Tuning an antibody against a bacterial HMA domain

The starting design is an antibody Fv that sits across a helix and a neighboring strand of a bacterial HMA domain-containing protein.

The target sequence is: MRKLLLIINLLLIFGCNGNIEKTKIEIPSAQCGMCAITIEGALNKIDGVKKVLVDMDALKVTVAYDGEKTDVKSFELAISNAGYQANETLSNAEVYKTLPGCCKLPEDR

The starting Fv is: VH: EVQLVESGGGLVQPGGSLRLSCAASGFTFSYSIMTWVRQAPGKGLEWVSVIYDPDPTNYADSVKGRFTISRHNSKNTLFLQMNSLRAEDTAVYYCARGQSSFGMDVWGQGTTVTVSS VL: DIQMTQSPSSLSASVGDRVTITCRASQSVGDYLNWYQQKPGKAPKLLIFAADVLHTGAPSRFSGSGSGTDFTLTISSLQPEDFATYYCQQYNPGGRSTFGQGTKLEIK

Folding the sequences together gives this model.
């Protein structure tokens, strides 16, 4: 009884304190503020994502998330399907073609 | 080294026009969301307008139809064309850059617009 | 537009005090809430963005908290250079933005 109550209390404390993870994803094909808006929108739709910060100076996005609900591969896929490269995951070519000119690499404009 | 410098303020009669400029340096201007914010004497900050590249744009209701925000990315310059000026447009006008998640992290020193008879 | 209401409109505090300033949005703004400091005759400076992220170069005694409609700026140990007016701002990506009316902080 006392060991079970201790285990339950420890699990509750751990669950409250321990579920949010952070990762940084490179977005090297992002070119403008509209890219940032599109990437934020795509990531914020993912269940378990808590905060999304796009840094256009560094061309990186920081994602805080519940690791029990989602993962980095889901983020890379969502960014790719929005038309942008994410880490080593190349953009979805069909979606990339539909991006506005300011969201494409200079050589593709 | 990141810097914004406003110019083009001055004294103008009601109904007149004025064009503000904001010169940017030390960062990739085309990546930034650019904003005008004004502050009337003794008053708080008022958001005026925002521009992406070159769209979308948005305006405060108090200036919509009278003010036009624009940018020239190759010259690192932001503009605010102000038409049909009124006494209540009297303010210090700041340009500021931001990024979607980061707020306005660089501000100019401001340029003063006075609308008076 | 989203109305941003700051409380208090002004306050006085002593060096070393813990100071709390609040900001309430008329509807949810998620985490899209920034805090600025403005000293007389100067341009505003960003302190906090995305509700709780300290801007690079802002003193660590500043912190932000909240989400949705209720937000707080805290100064853990007030310093003489913190005499200023503080503004919250909701930032709606792609849309319109609004500032709170400001909170004037005076040092006793």
């Amino acid at each position: 009884m006392r060991k079970l109550l201790l285990i339950i209390n420890l699990l509750l404390i751990f669950g409250c304190n321990g579920n949010i993870e952070k990762t940084k994803i490179e977005i090297p094909s992002a070119q403008c503020g509209m890219c940032a808006i599109t990437i934020e929108g795509a990531l914020n739709k993912i269940d378990g994502v808590k905060k999304v910060l796009v840094d256009m100076d560094a061309l990186k996005v920081t994602v805080a998330y519940d690791g029990e609900k989602t993962d980095v591969k889901s983020f890379e896929l969502a960014i790719s399907n929005a038309g942008y490269q994410a880490n080593e995951t190349l953009s979805n070519a069909e979606v990339y073609k539909t991006l506005p000119g300011c969201c494409k690499l200079p050589e593709d404009r | 080294e990141v810097q914004l410098v406003e110019s083009g303020g001055g004294l103008v009669q009601p109904g007149g026009s004025l064009r503000l400029s904001c010169a940017a340096s030390g960062f990739t201007f085309s990546y930034s969301i650019m904003t005008w914010v004004r502050q009337a004497p003794g008053k708080g900050l008022e958001w005026v307008s925002v521009i992406y590249d070159p769209d979308p744009t948005n305006y405060a209701d108090s200036v919509k139809g009278r003010f036009t925000i624009s940018r020239h990315n190759s010259k690192n310059t932001l503009f605010l064309q102000m038409n049909s000026l009124r006494a209540e447009d009297t303010a210090v006008y700041y340009c500021a850059r931001g990024q979607s998640s980061f707020g306005m992290d660089v501000w100019g020193q401001g340029t003063t617009v006075t609308v008076s008879s | 537009d989203i109305q941003m209401t700051q409380s208090p409109s002004s306050l006085s505090a002593s060096v070393g005090d813990r100071v709390t300033i609040t900001c309430r949005a008329s509807q949810s703004v998620g985490d899209y809430l920034n805090w600025y400091q403005q000293k007389p005759g100067k341009a505003p400076k960003l302190l906090i963005f995305a509700a709780d992220v300290l801007h690079t170069g802002a003193p660590s005694r500043f912190s932000g908290s909240g989400s949705g409609t209720d937000f707080t700026l805290t100064i853990s140990s007030l310093q003489p250079e913190d005499f200023a007016t503080y503004y919250c701002q909701q930032y709606n990506p792609g849309g319109r933005s609004t500032f709170g009316q400001g909170t004037k902080l005076e040092i006793k």

Residues are numbered sequentially along each chain. Binder residues are marked VH or VL, and the rest belong to the target. All structures and outcomes here come from computer prediction, not laboratory measurement.

CDR-H3 lies in the middle, where VH S100 and S101 hydrogen-bond to E40 on the helix and VH F102 rests on the strand at L53, V54 and D55. VH Y31 and Y52 cover Q31, G33, M34, I37 and M56. Salt bridges join VH R97 to D57, and VL D31 and D52 to K51.

VH Y52 rests on G33, M34 and I37, VH S101 bonds to E40 and the V52 and V54 backbone, and VL P93 touches I37. Is VH Y52I and S101P with VL P93Q an upgrade over the starting design? No, it's a large predicted downgrade. No reliable binding mode emerges. Proline lacks both serine's hydroxyl and a backbone NH, which may cost the strand bonds, though any of the mutations could be responsible.

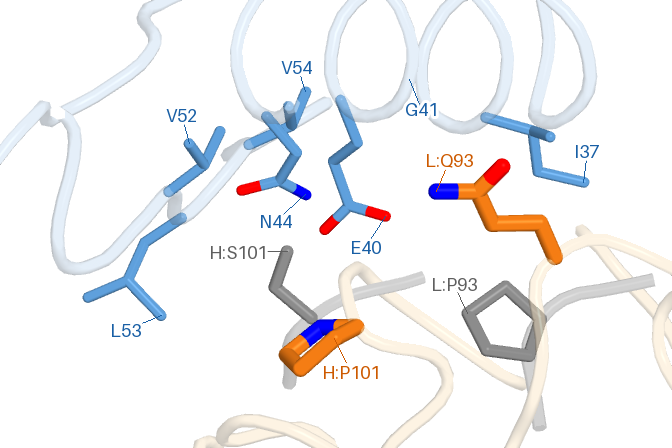
VH S101P and VL P93Q near target I37, E40 and V54, with old side chains gray, new ones orange and target residues blue. Only one of the repeated predictions is pictured each time, with dashes for its possible hydrogen bonds; some don't hold up in repeat predictions, and the text doesn't count them.

VH F27 and T28 have no steady contacts, while VH Y31 lies against Q31 and M56. Does VH F27Y, T28I and Y31R make a better, worse or equivalent binder? A better one, as modelled, and it becomes the current lead. VH R31 lies along M56 and L59 and hydrogen-bonds to the backbone of G33, M56 and D57. VH Y27 grazes D57, and VH I28 stays clear. Arginine's long reach and hydrogen-bond donors plausibly suit this loop, but its share of the gain is not isolated.

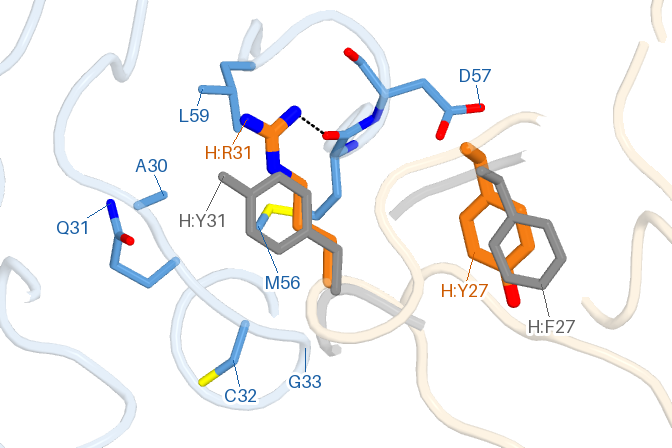
VH Y31R and F27Y near target G33, M56, D57 and L59.

VH R31 holds the M56 loop, VH Y52 covers G33, M34 and I37, and VH R97 pairs with D57. What's the likely effect of VH R31Y, Y52E and R97K? Likely a large loss in binding, with no dependable placement on the target. The starting design tolerates tyrosine at VH 31, so suspicion also falls on putting a charge against a nonpolar patch and shortening the partner of D57.

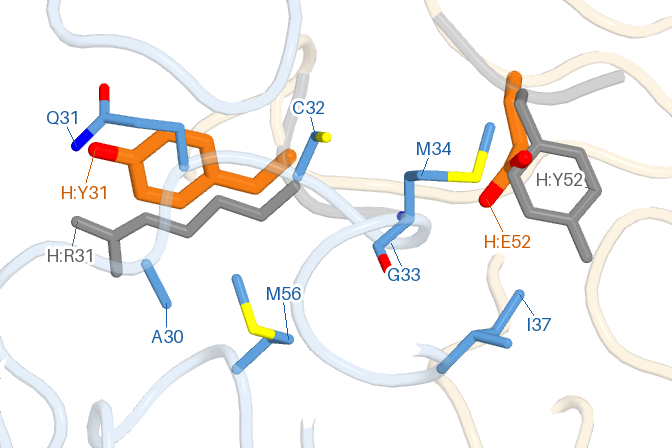
VH R31Y and Y52E near target Q31, G33, M34 and I37.

VH D53 touches C102, VH Q99 bonds to D57 and the M56 backbone, and VH S100 now only brushes A36, I37, E40 and V54. Is VH D53S, Q99R and S100Y an upgrade? Yes, it's a predicted upgrade and the new lead. VH Y100 packs against the residues serine brushed and hydrogen-bonds to E40. VH R99 forms a salt bridge with D55 and a backbone bond with M56, while VH S53 skims C32 and M34. Better filling and charge pairing probably outweigh the loss of the VH R31 bonds to G33 and M56 and of the VL P93 contact.

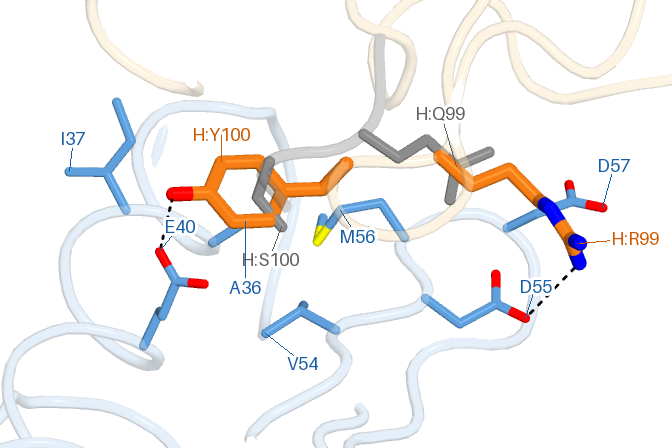
VH S100Y and Q99R near target A36, I37, E40 and D55.

VH Y100 fills the space between helix and strand, VH F102 covers L53 to D55, and VL Y32 bonds to E40. Is a binder with VH Y100R, VH F102W and VL Y32G better, worse or equivalent? Much worse, by prediction, and its position becomes uncertain. Removing both tyrosines that hold E40 while enlarging the ring on the strand may disrupt the center of the interface.

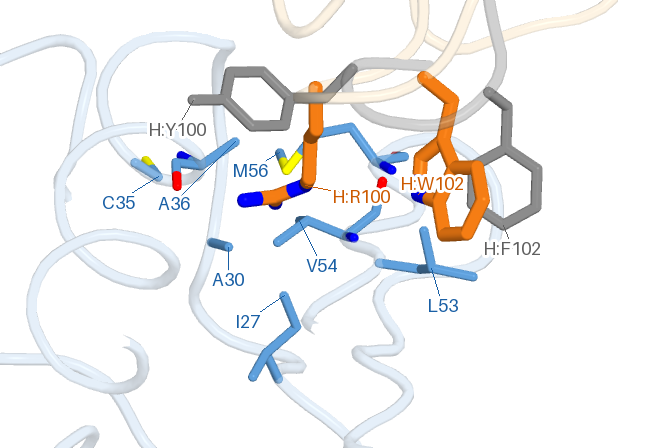
VH Y100R and F102W, overlaid on the earlier pose, near target A36, L53 and V54.

VH R31 touches M56, L59 and the D57 backbone, VH F102 lies on the strand, and the VL A50 backbone bonds to K51. What's the likely effect of VH R31K and F102M with VL A50T? Likely a steep loss in binding. The model finds no convincing complex. These mutations look mild, but they remove arginine's broad bonding group, replace a flat ring with a flexible chain and add bulk beside K51, any of which might matter.

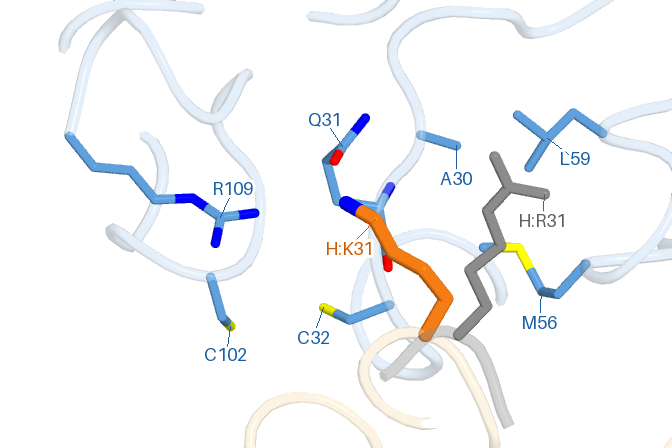
VH R31K, overlaid on the earlier pose, near target Q31, M56 and L59.

VH I33 has no steady contact, whereas VH R31 holds the M56 loop and VH Y100 spans helix and strand. Is VH R31I, I33N and Y100V an upgrade? No, it's a major predicted downgrade, without a trustworthy pose. Isoleucine and valine are shorter than the side chains they replace and cannot hydrogen-bond, so both anchors may weaken together.

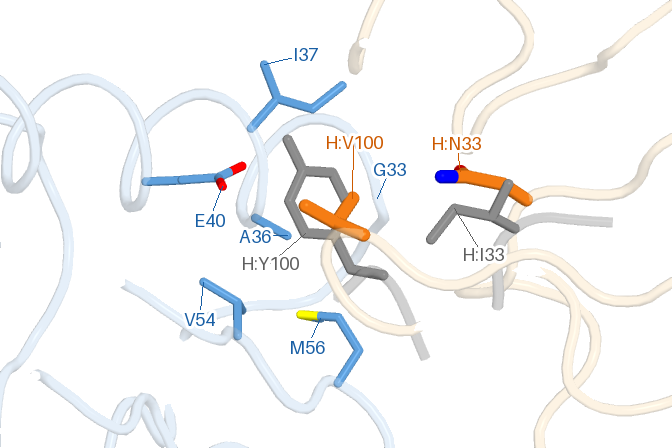
VH Y100V and I33N near target G33, A36, I37 and E40.

VL P93 has no lasting target contact in the current lead. Does VL P93K give a better, worse or equivalent binder? A far worse one, the model predicts, and it cannot place the Fv with confidence. Direct contacts don't explain this. Proline may keep CDR-L3 in a shape that supports the neighboring loops.

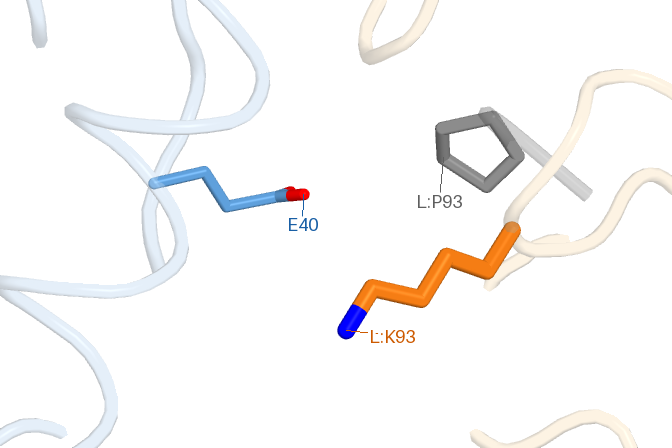
VL P93K, overlaid on the earlier pose, near target E40.

VH Y27 grazes D57, VH Y52 rests on G33, and VH S101 packs against L53 and V54, bonding to the V54 backbone. What's the likely effect of VH Y27S, Y52W and S101Y? Likely a loss in binding, with a shifted pose. VH S27 touches nothing steadily, and VH W52 covers G33, M34 and I37. VH Y101 reaches E40 and the V52 backbone but gives up V54, and VH R99 loses its backbone bond to M56. A bulky residue at VH 101 may push CDR-H3 off the strand.

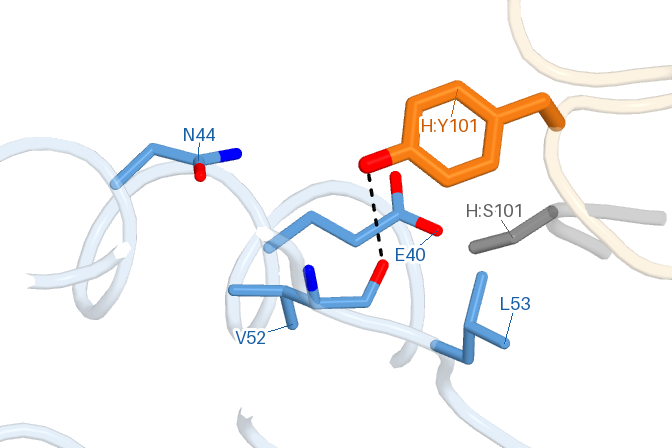
VH S101Y near target E40, V52 and L53, with the earlier binder overlaid on the new pose.

VH S30 makes no steady contact, VH R31 lies along M56 and L59, and VH R99 pairs with D55. Is VH S30V, R31Y and R99Y an upgrade? No, predicted binding falls sharply, and no clear pose remains. Losing both arginines probably leaves the acidic stretch around D55 and D57 less well matched.

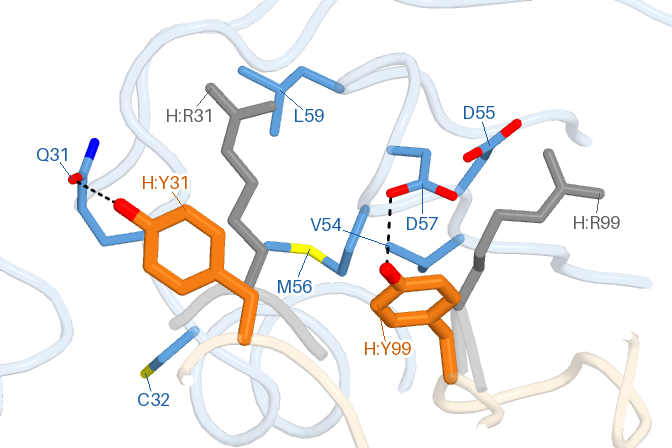
VH R31Y and R99Y near target D55, M56, D57 and L59.

VH D55 sits clear of the target, VH S101 bonds to V54, and VL Y32 bonds to E40. Is the design with VH D55N, VH S101D and VL Y32F better, worse or equivalent? It is computed to be a much worse binder, with no settled placement. E40 may be the problem, since it would lose a hydroxyl partner and gain a negatively charged neighbor.

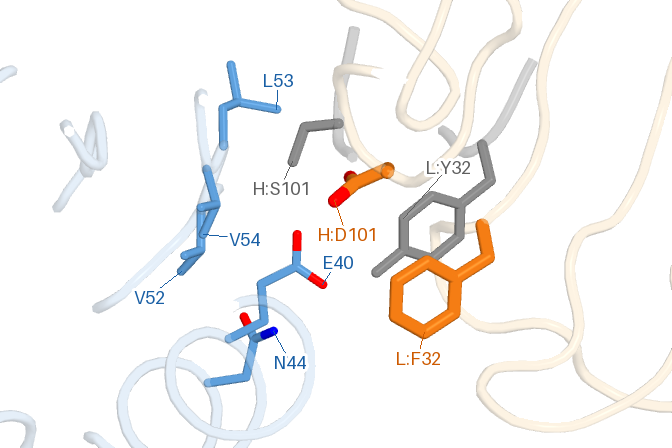
VH S101D and VL Y32F near target E40, L53 and V54.

VH P56 makes only glancing contact with M34. What's the likely effect of VH P56N? Likely a gain in binding, and this design becomes the lead. VH N56 packs against M34. With no new hydrogen bond evident at that residue, the benefit may come from a less constrained CDR-H2 settling closer to the methionine.

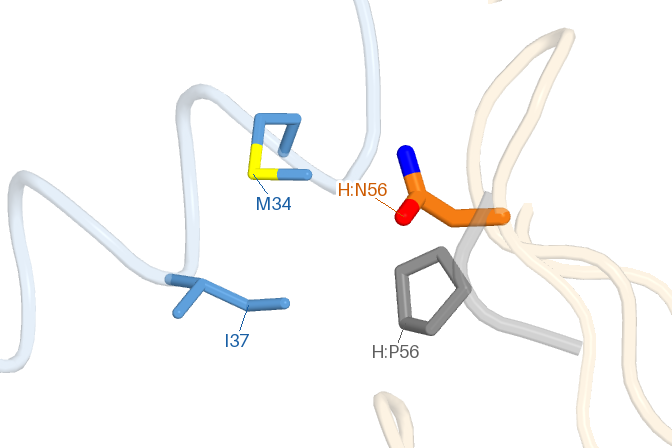
VH P56N near target M34 and I37.

VH Y100, S101 and F102 together cover A36, I37, E40 and the strand from L53 to D55. Is VH Y100S, S101Y and F102S an upgrade? No, it's a large predicted downgrade. VH S100 only skims A36 and E40, VH Y101 rests on E40, and VH S102 loses touch. VH R99 also loses its packing on D55 and D57. A ring in the middle apparently cannot replace the rings on either side.

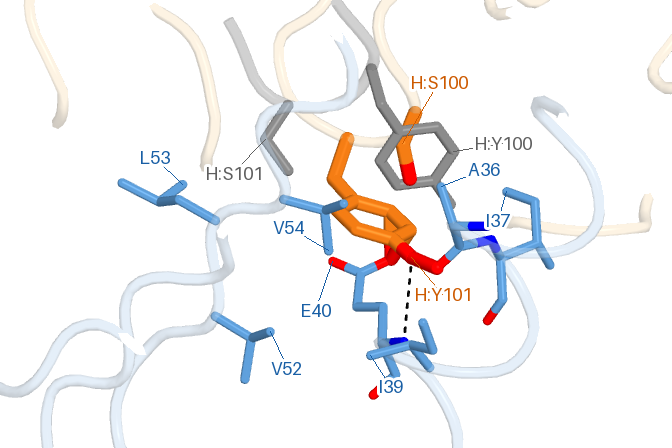
VH S101Y and Y100S near target A36, I37, E40 and V54.

VL A50 bonds to K51 through its backbone. Does VL A50E make a better, worse or equivalent binder? A far worse one in the prediction, with no credible pose. Glutamate might seem a natural partner for lysine, but VL D31 and D52 already pair with K51. Crowding or excess negative charge could explain the loss, and crowding would also fit the earlier design containing VL A50T.

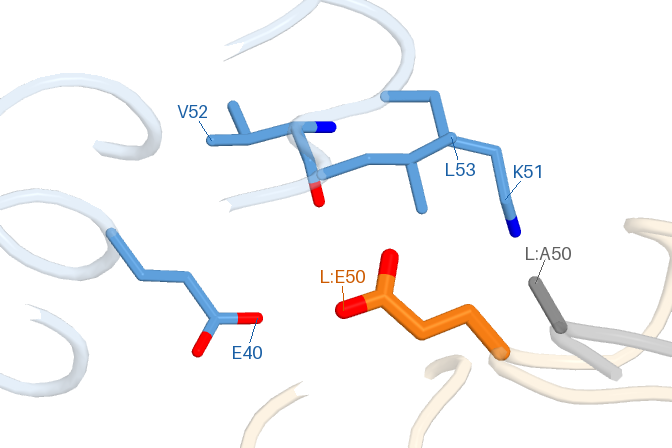
VL A50E near target E40, K51 and L53.

VH Y52 bonds to the G33 backbone and covers G33 and I37, VH R99 pairs with D55, and VH Y100 bonds to E40. What's the likely effect of VH Y52L, R99G and Y100S? Likely a loss in binding. VH L52 touches M34 and I37, and VH S100 still meets the helix, but without the E40 bond. VH G99 has no steady contact, and VH S101 loses its backbone-to-backbone bond with V54. The smaller residues seem to loosen the hold on the strand.

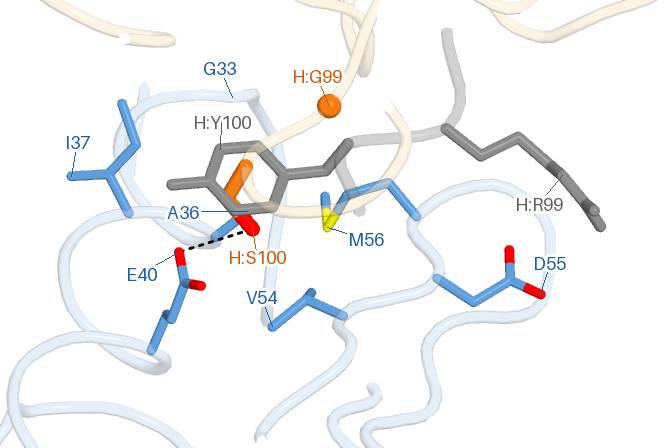
VH Y100S and R99G near target A36, E40, V54 and D55.

VL Y91 has no steady contact with the target. Is VL Y91F an upgrade over the current lead? Yes, it's a predicted upgrade and is carried forward. VL F91 also stays off the target, so contacts offer no explanation. Removing the hydroxyl might improve packing within the Fv.

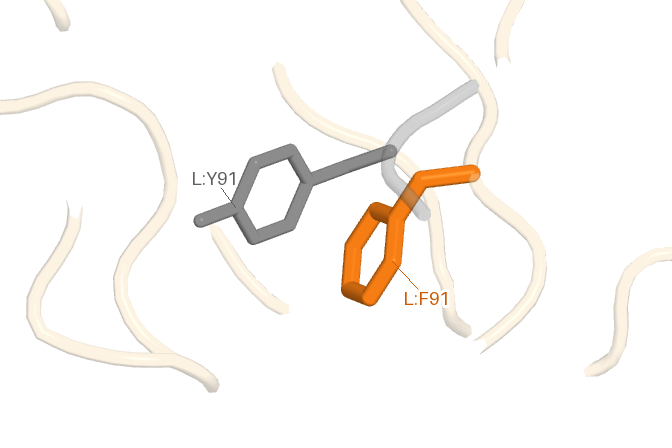
VL Y91F, with no target residue close enough to show.

VL R96 makes no lasting target contact. Does VL R96P give a better, worse or equivalent binder? About equivalent, as modelled, so the lead stands. VL P96 likewise stays clear, and the loop appears to tolerate either residue.

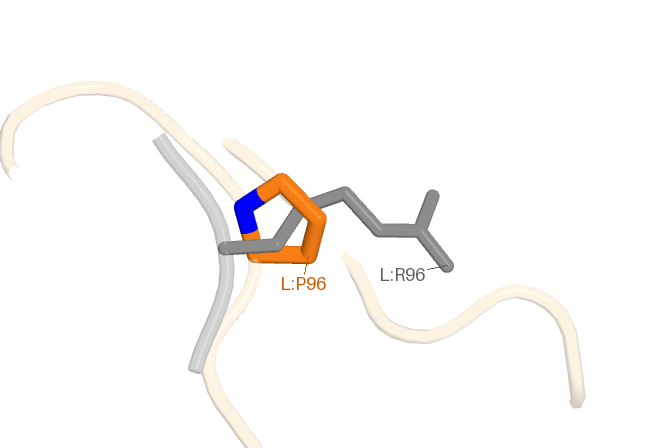
VL R96P, with no target residue close enough to show.

The best design carries VH F27Y, T28I, Y31R, D53S, P56N, Q99R and S100Y, plus VL Y91F. It has a confidently modelled interface and is predicted to bind far better than the start.

Its sequence is: VH: EVQLVESGGGLVQPGGSLRLSCAASGYIFSRSIMTWVRQAPGKGLEWVSVIYSPDNTNYADSVKGRFTISRHNSKNTLFLQMNSLRAEDTAVYYCARGRYSFGMDVWGQGTTVTVSS VL: DIQMTQSPSSLSASVGDRVTITCRASQSVGDYLNWYQQKPGKAPKLLIFAADVLHTGAPSRFSGSGSGTDFTLTISSLQPEDFATYYCQQFNPGGRSTFGQGTKLEIK

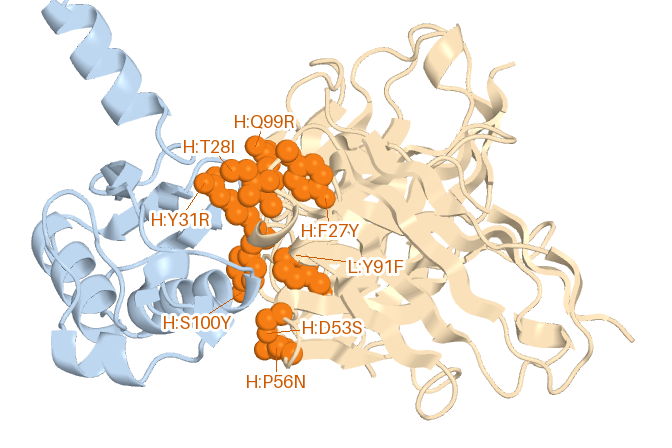
The final complex, with the target pale blue, the binder pale orange and mutated side chains as orange spheres.

For this target, the predictions favor a CDR-H3 that bridges helix and strand: tyrosine at VH 100 to cover A36, I37 and V54 and bond to E40, a small serine at VH 101 against the strand backbone, and phenylalanine at VH 102 over L53 to D55. They favor arginines at VH 31, 97 and 99 around the acidic D55 to D57 stretch, with VH Y52 and N56 covering G33, I37 and M34. VL Y32 adds a hydroxyl for E40, and VL D31 and D52 supply negative charge for K51. Much of this rests on combined mutations or unchanged residues, so individual contributions remain uncertain.

Single mutations support VH N56 and VL F91, and warn against glutamate at VL 50 and lysine in place of VL P93. The combined results also discourage bulk, proline or negative charge at VH 101, and stripping away the flanking rings or the arginines.